Q: How does the starting minibinder sit on its target, an acetyltransferase from Roseobacteraceae?

Target: MPLADHLTIRSARPGDETGMSMVLTEVLTDWNSTRPGDPAHVLAAYIGHPDRVDCAVCEGPDGAVGFQSLRLALPGNVYEVEPGWGIIGTYVRLDMGRQGIGQALFAHNLRAAQAAGLSWIEATIGADNLRAQAYYDAMGFQTYRPDDGAVRKRCAVSRLMENLI

Starting binder: GLSEEEKEEIIKINQKFKDFFREKEEKNFEKPFEEFMKDVDSIKSEKIKEYLLEVMMENLVFRELYEKRN

Computed backbone of the complex, before any changes:
């Protein structure tokens, strides 16, 4: 489904933290998560993350409606992701589902992953978060290992790039 | 929200961290670590310091250096 004309995808930049925080806080509340979601956290952990490859944001007329963080797994990372892979996280406003936002965010970040030379992208998803699992399955991720309370899925960047127009 | 000074501090600290702990040729992090920690210790907002430290603690080399300091 093509993205609506009033929605645009771009890389997040300083100044986006307030709008992204509104998206993140809404999603974390839906997940019953105690993770921080305020603008300082967004700027530190997403927009300005030292391992950032890119951070796609979808902007509508009233501000951000979704974003997707892509960062590089470095040697010795605490998540035990293979060094050289991407680590991805996706956040879309609940009332903006089924508008192709998540797909457009991923298309943007997939190009960034290709440009950065990543071979795989890994997502860790809560075992009870069936909506997020379905999203990553639709984007071409496949479960490759279980985790305690979660599942880990991955996609091959070069294979998925063949499907972009 | 965040003041412009706070935003600039967050961006600067993350960039310095990237520069210090991802250089392939430098294997002794102790001197750069202590120099870097002067900037971290000067952060006035405890909330901002905590968020930055949480990001840095994702790196196991940094975590080991930080825990030895305490």
């Amino acid at each position: 489904m093509p993205l609506a004309d009033h929605l645009t995808i771009r890389s997040a930049r300083p100044g986006d933290e307030t709008g992204m925080s509104m998206v993140l806080t809404e999603v974390l509340t839906d997940w019953n998560s105690t993770r921080p979601g305020d603008p300082a956290h967004v700027l530190a952990a997403y927009i300005g993350h030292p391992d950032r490859v890119d951070c796609a944001v979808c902007e509508g007329p009233d501000g951000a409606v979704g974003f997707q963080s892509l960062r590089l797994a470095l040697p010795g990372n605490v998540y035990e992701v293979e060094p050289g892979w991407g680590i991805i996280g996706t956040y879309v406003r609940l009332d903006m589902g089924r508008q192709g936002i998540g797909q457009a965010l991923f298309a943007h970040n997939l190009r960034a992953a290709q440009a950065a030379g990543l071979s795989w992208i890994e997502a860790t998803i809560g075992a009870d978060n069936l909506r997020a699992q379905a999203y990553y399955d639709a984007m071409g991720f496949q479960t490759y290992r279980p985790d305690d309370g979660a599942v880990r899925k991955r996609c091959a960047v070069s294979r998925l790039m063949e499907n972009l127009i | 929200g965040l003041s412009e000074e706070e935003k600039e501090e967050i961006i600067k600290i993350n960039q310095k961290f990237k520069d210090f702990f991802r250089e392939k040729e430098e294997k002794n992090f102790e001197k750069p670590f202590e120099e870097f920690m002067k900037d971290v210790d000067s952060i006035k907002s405890e909330k901002i310091k905590e968020y930055l430290l949480e990001v840095m603690m994702e790196n196991l080399v940094f975590r080991e250096l930080y825990e030895k300091r305490n």

A: Its first and third helices lie against the target helix carrying A40, L43 and A44, and against the loop around P50. Binder E58 and L60 reach the target loop spanning G76 to Y79. Every structure and binding outcome here is a prediction, with no measured affinity behind it.

Q: Take K7L/I10V/E58T. Binder K7 forms a salt bridge with target E17 and touches L43, I10 rests on target A40, L43 and A44, and E58 bonds with target H49, R71, V78 and Y79. Would this variant be expected to outcompete the starting design?

A: No, plausibly it would lose badly. No reliable pose emerges, and the changes cannot be judged separately. The starting design is the incumbent, the best so far.

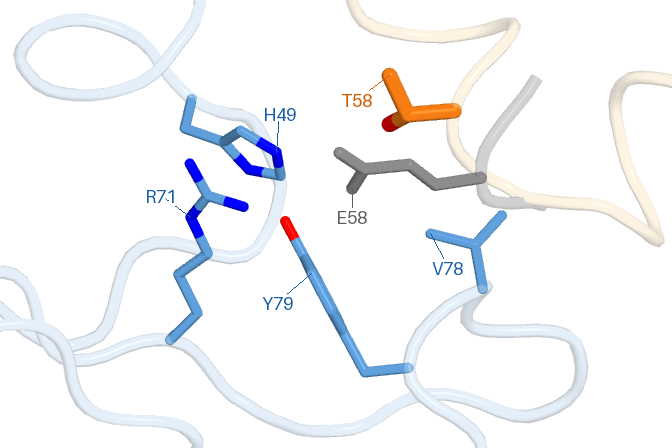
E58T beside target H49, R71, V78 and Y79, with the old side chain gray, the new one orange and target residues blue. In every panel, a dashed line is a polar contact in that particular model; some don't hold up in repeat predictions, and the text doesn't count them.

Q: With I10M alone, at that patch of target A40, L43 and A44, is binding predicted to be tighter?

A: No, it is predicted to be much weaker, with no settled placement. Methionine is also hydrophobic, so this shallow patch may need isoleucine's compact, branched shape.

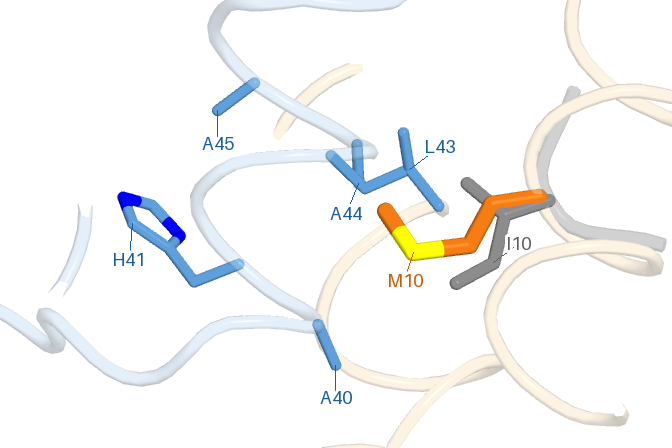
I10M, laid onto the earlier pose, near target A40, L43 and A44.

Q: In I10H/I48H/L60I, binder I10 changes again, I48 only grazes target A40, and L60 lies against target G76 and V78, with a backbone bond to G76. Does this improve or worsen predicted binding?

A: It worsens it greatly, leaving the pose uncertain. Polar histidines may suit the nonpolar patch poorly, though no change is isolated.

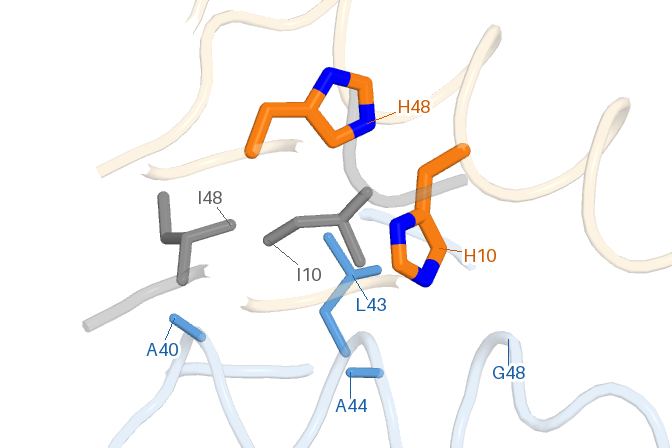
I10H and I48H near target A40, L43 and A44.

Q: Binder Y51 covers target P36, D38, A40 and H41 and hydrogen-bonds to D38. Would Y51W be expected to beat the incumbent?

A: No, it would plausibly fall far behind. Tryptophan keeps those contacts, and binder V55 adds one with target A44, so the contacts do not explain the loss.

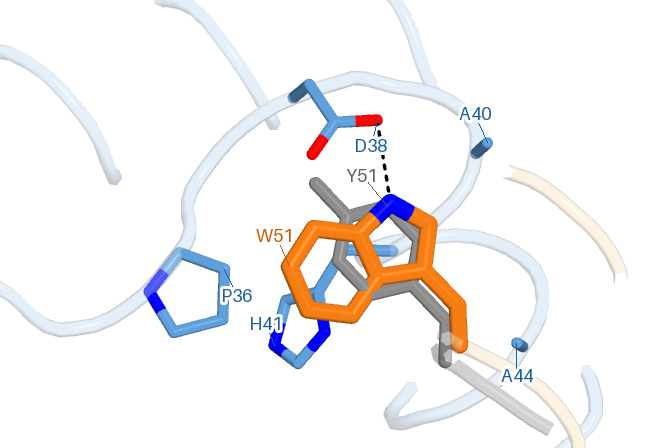
Y51W near target P36, D38, A40 and H41.

Q: K7R/Y51F/M57Y changes the binder's partners for target E17 and D38, plus M57, which brushes target V78. Is the modelled binding tighter?

A: No, the modelled binding is far weaker. R7 keeps the salt bridge and adds target P14 and G15, while Y57 finds no lasting partner. F51, lacking a hydroxyl, loses the D38 bond and touches only A40, but its share of the loss is unknown.

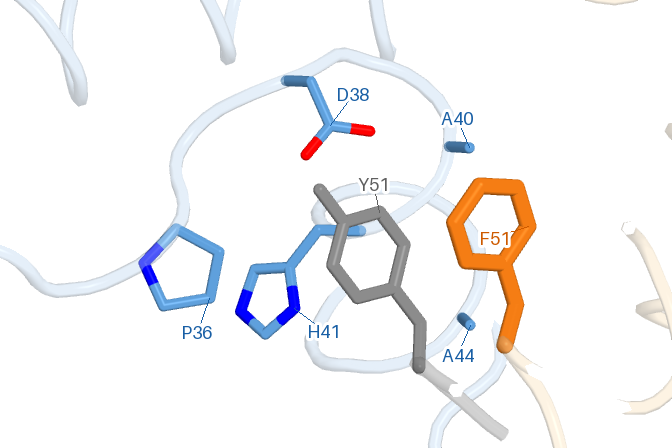
Y51F near target P36, D38, A40 and H41.

Q: Binder K18, in the first helix, leans on target P50. Does K18T help or hurt in the predictions?

A: It hurts predicted binding severely, and no dependable pose remains. Threonine may be too short to cover the proline ring, and it is less favorable in helices.

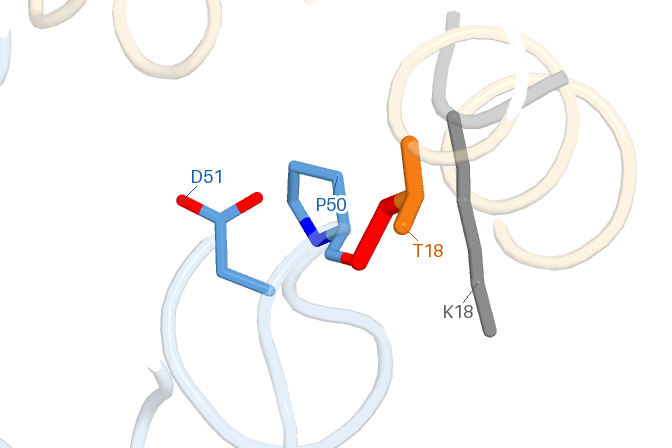
K18T beside target P50 and D51.

Q: Consider N14Q/E58N/L60P. Binder N14 hydrogen-bonds to the backbone of target A44 and G48, E58 holds its polar network around target R71, and L60 meets target G76 and V78. Would the variant be predicted to win?

A: Plausibly not; they look evenly matched, and the incumbent stays. Q14 keeps the backbone bonds, N58 only skims the target, and P60 meets target L74. The E58 network thus seems dispensable in this combination, perhaps partly because removing the acid relieves repulsion from nearby target D51.

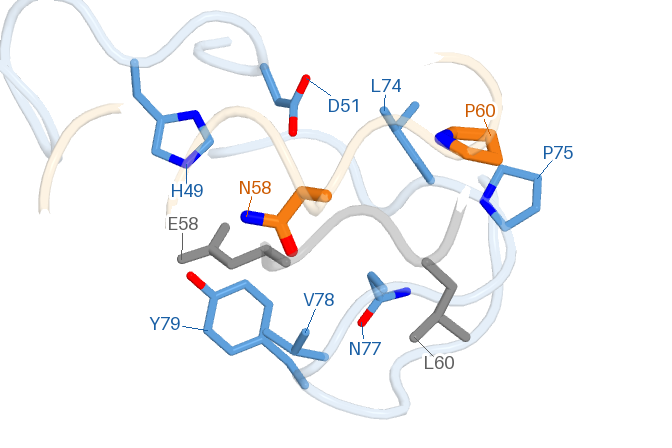
E58N and L60P near target H49, D51, L74, V78 and Y79.

Q: K7E reverses the binder charge facing target E17. Is tighter binding predicted?

A: No, far weaker binding is predicted, without a credible pose. The likely cause is repulsion between the two glutamates.

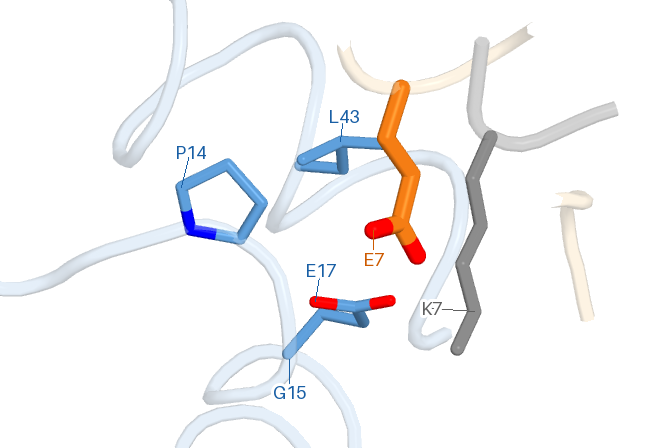
K7E near target P14, E17 and L43.

Q: I10A/R22Q/L52I alters the binder's I10 over target L43, along with R22 and L52, which lightly touch target P50 and A44 respectively. Is the expected binding better or worse?

A: Much worse, and the prediction cannot place the binder reliably. Alanine would leave the hydrophobic patch less covered, but the other changes may contribute.

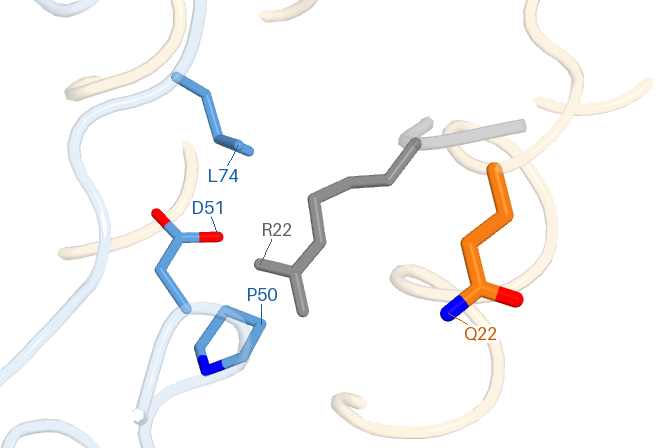
R22Q, laid onto the earlier pose, near target P50, D51 and L74.

Q: Would R22W alone, at that glancing contact with target P50, be expected to outcompete the incumbent?

A: No, plausibly it would lose by a wide margin. W22 bonds to the backbone of target P50 and lies against D51, V53 and L72, while binder F17 leaves P50. The large ring may gain its contacts by disturbing the existing fit.

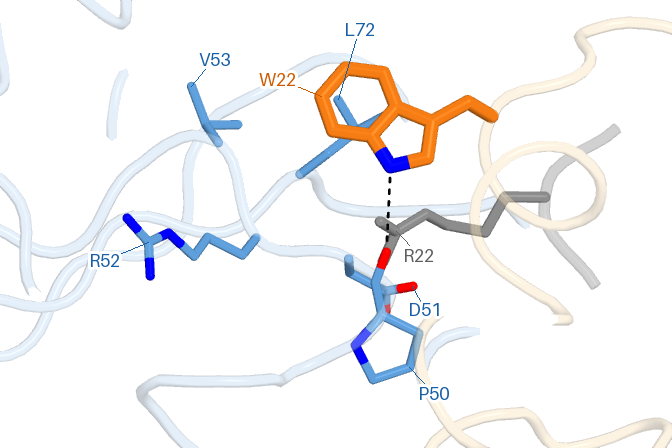
R22W, with the old binder laid onto the new pose, near target P50, D51, V53 and L72.

Q: I10V/I48L/E58F changes the binder's I10 and I48, both near target A40, and E58, which pairs with target R71. Does it bind more tightly in the model?

A: No, modelled binding drops sharply. V10 retains only target L43, L48 meets A40, and F58 rests on V78 and Y79 without any polar bonds. Both thinner packing and lost bonds could matter.

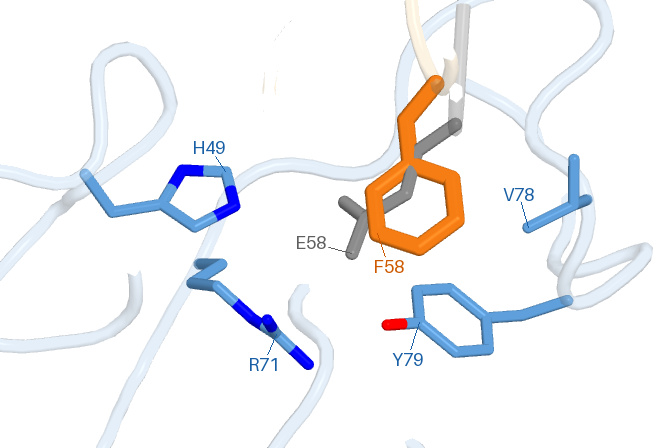
E58F near target H49, R71, V78 and Y79.

Q: Binder L60, in the fourth helix, sits against target G76 and V78. Does L60K improve or worsen predicted binding?

A: It improves it, and this variant becomes the incumbent. K60 touches only target G76, so direct contacts do not explain the gain. Lysine may suit an exposed loop with the acidic E80 nearby.

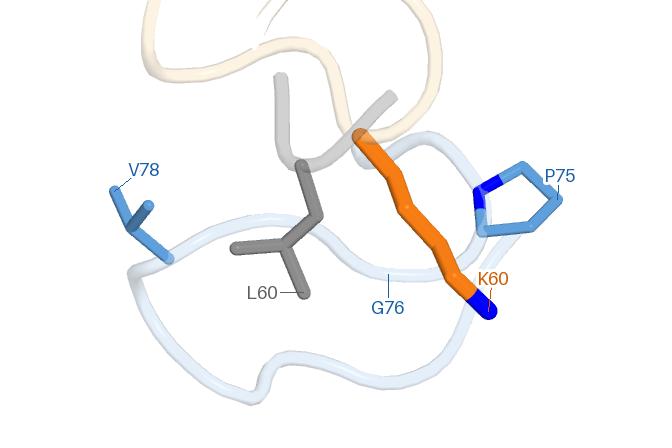
L60K beside target P75, G76 and V78.

Q: On that background comes Y51M/E58T/N59Y. Binder Y51 bonds to target D38, E58 pairs with target R71, and N59 grazes target L74. Would it be expected to come out ahead?

A: No, it would plausibly trail far behind, and its pose is unresolved. Losing polar bonds at both sites together may be costly, though no single change can be blamed.

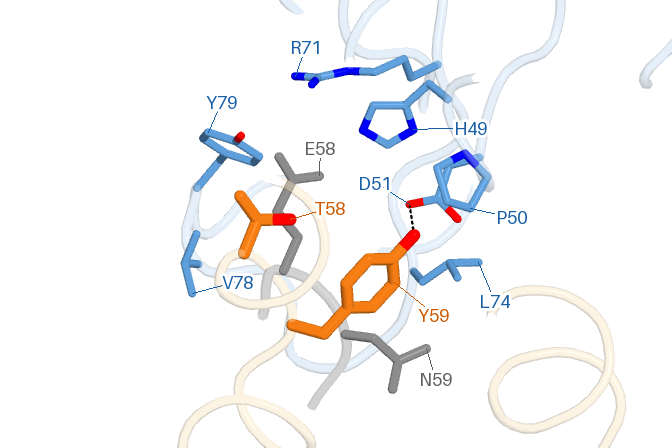
E58T and N59Y near target H49, R71, L74 and Y79.

Q: Binder F21, in the first helix, has no consistent target contact. Is F21K predicted to bind more tightly?

A: No, predicted binding is essentially unchanged, so it is not kept. K21 forms a salt bridge with target D51, and contacts along the target's G76 loop shift. An exposed ion pair may barely repay the cost of displacing water.

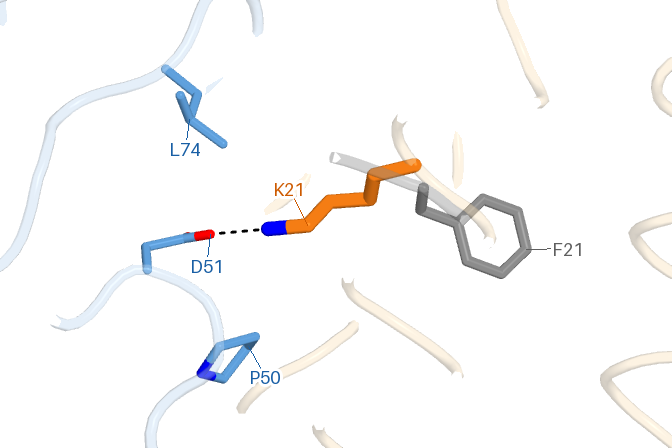
F21K near target P50, D51 and L74.

Q: In the incumbent, binder I11 touches target P14 and L43. What does I11F do to computed binding?

A: It worsens it markedly. F11 keeps only P14, and binder I10 loses target A40, suggesting that the ring unsettles the neighboring packing.

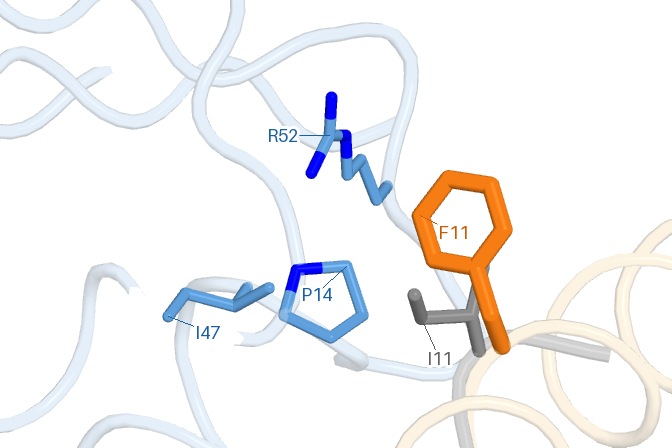
I11F, with the old binder laid onto the new pose, near target P14, I47 and R52.

Q: Binder E54, in the third helix, makes no persistent contact with the target. Would E54D be expected to win?

A: Plausibly not; the two look level, and the incumbent stays. D54 also finds no partner, so shortening this acid seems to matter little.

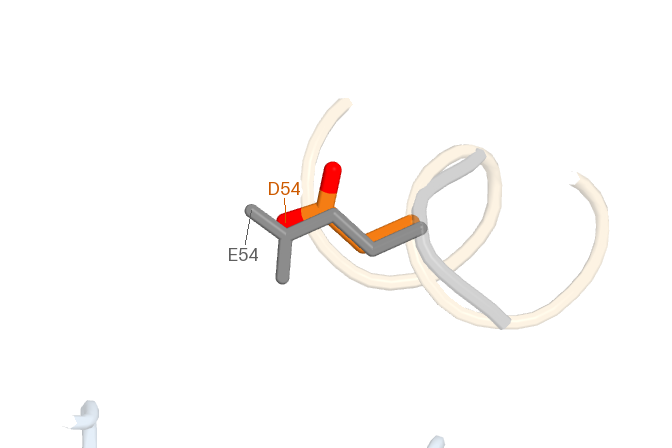
E54D, with no target residue close enough to draw.

Q: In F21K/Y51A/R63V, binder F21 has no regular partner, Y51 covers target P36, D38, A40 and H41, and R63 bonds to the backbone of target G76. Is the predicted binding tighter?

A: Yes, it is predicted to be tighter, making this the incumbent. K21 pairs with target D51 and touches L74, A51 meets A40 and H41, and V63 is out of contact. Binder L2, E54 and V55 gain target L43, P36 and A44 respectively, while binder K7 loses its salt bridge and F17 leaves target P50. A smaller residue 51 may let the helices reseat. F21K alone was neutral, but neither Y51A nor R63V is isolated, so the credit belongs to the set.

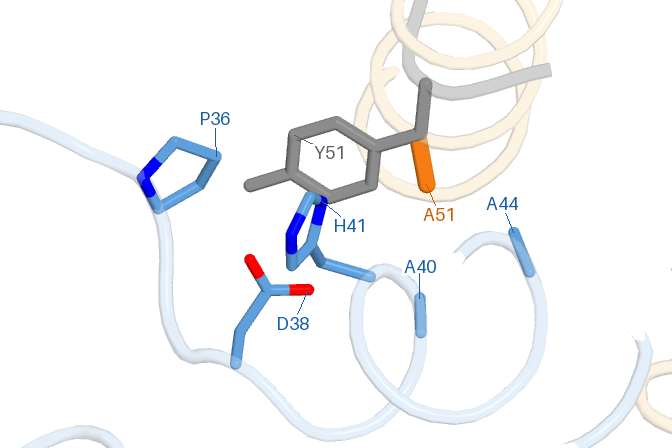
Y51A near target P36, D38, A40 and H41.

Q: Binder L2, in the opening loop, now rests on target A40 and L43. Is L2G predicted to help or hurt?

A: It hurts predicted binding greatly. Glycine makes no lasting contact, and binder A51 loses target H41, although the salt bridge from binder K7 to target E17 returns. Leucine probably covers the edge of the hydrophobic patch.

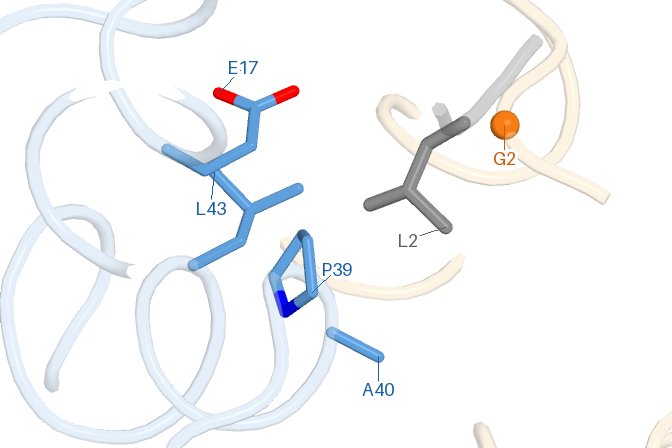
L2G near target E17, P39, A40 and L43.

Q: Binder I48 makes only slight contact with target A40. Would I48Y be expected to outcompete the incumbent?

A: No, plausibly it would lose heavily. Y48 settles on A40, but binder L2 and I10 both lose that residue and A51 loses target H41. K7 again regains its salt bridge. The ring seems to crowd out its neighbors.

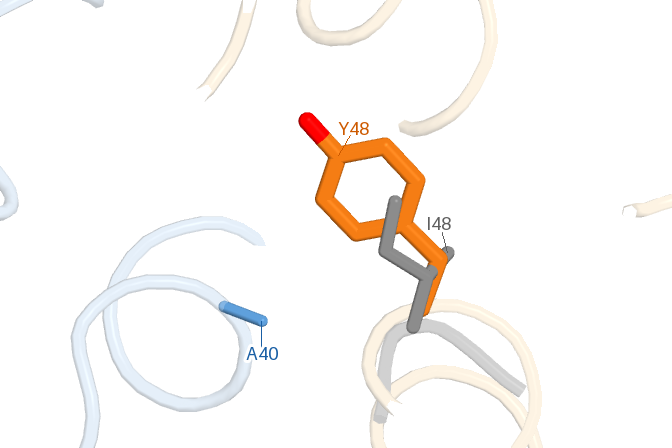
I48Y beside target A40.

Q: Which design is best overall?

A: The one carrying F21K/Y51A/L60K/R63V, which is predicted to bind better than the start and has a confidently modelled interface. In it, binder K60 also forms a salt bridge with target E80.

Final binder: GLSEEEKEEIIKINQKFKDFKREKEEKNFEKPFEEFMKDVDSIKSEKIKEALLEVMMENKVFVELYEKRN

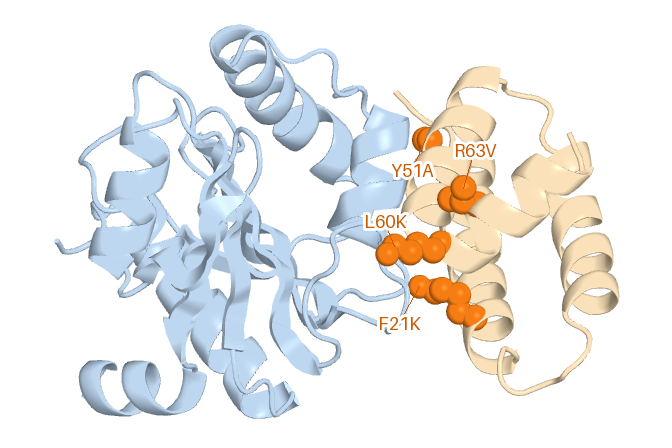
The whole final complex, with the target pale blue, the binder pale orange and side chains that differ from the start as orange spheres.

Q: What does this target want from a binder?

A: The predictions favor aliphatic side chains around target A40, L43 and A44: leucine at binder position 2 and isoleucine at 10, with I11 on target P14 and V55 spanning A44 to P50. Every variant altering I10 fares much worse. They also favor an amide at binder 14 to bond with the target backbone, and a long side chain such as lysine at 18 over target P50.

At the acidic edges, lysine is favored at binder 60, and lysine at 21 pairs with target D51, though it brings no predicted gain alone. Alanine at 51 is favored in company with K21 and V63. Binder E58 anchors to target H49, R71 and Y79, although one combination does as well without it.

The predictions disfavor an acid at binder 7, facing target E17, and bulky rings at 11, 22 and 48, as well as tryptophan at 51. Added contacts and restored salt bridges repeatedly accompany weaker predicted binding, so preserving the overall fit appears to matter more.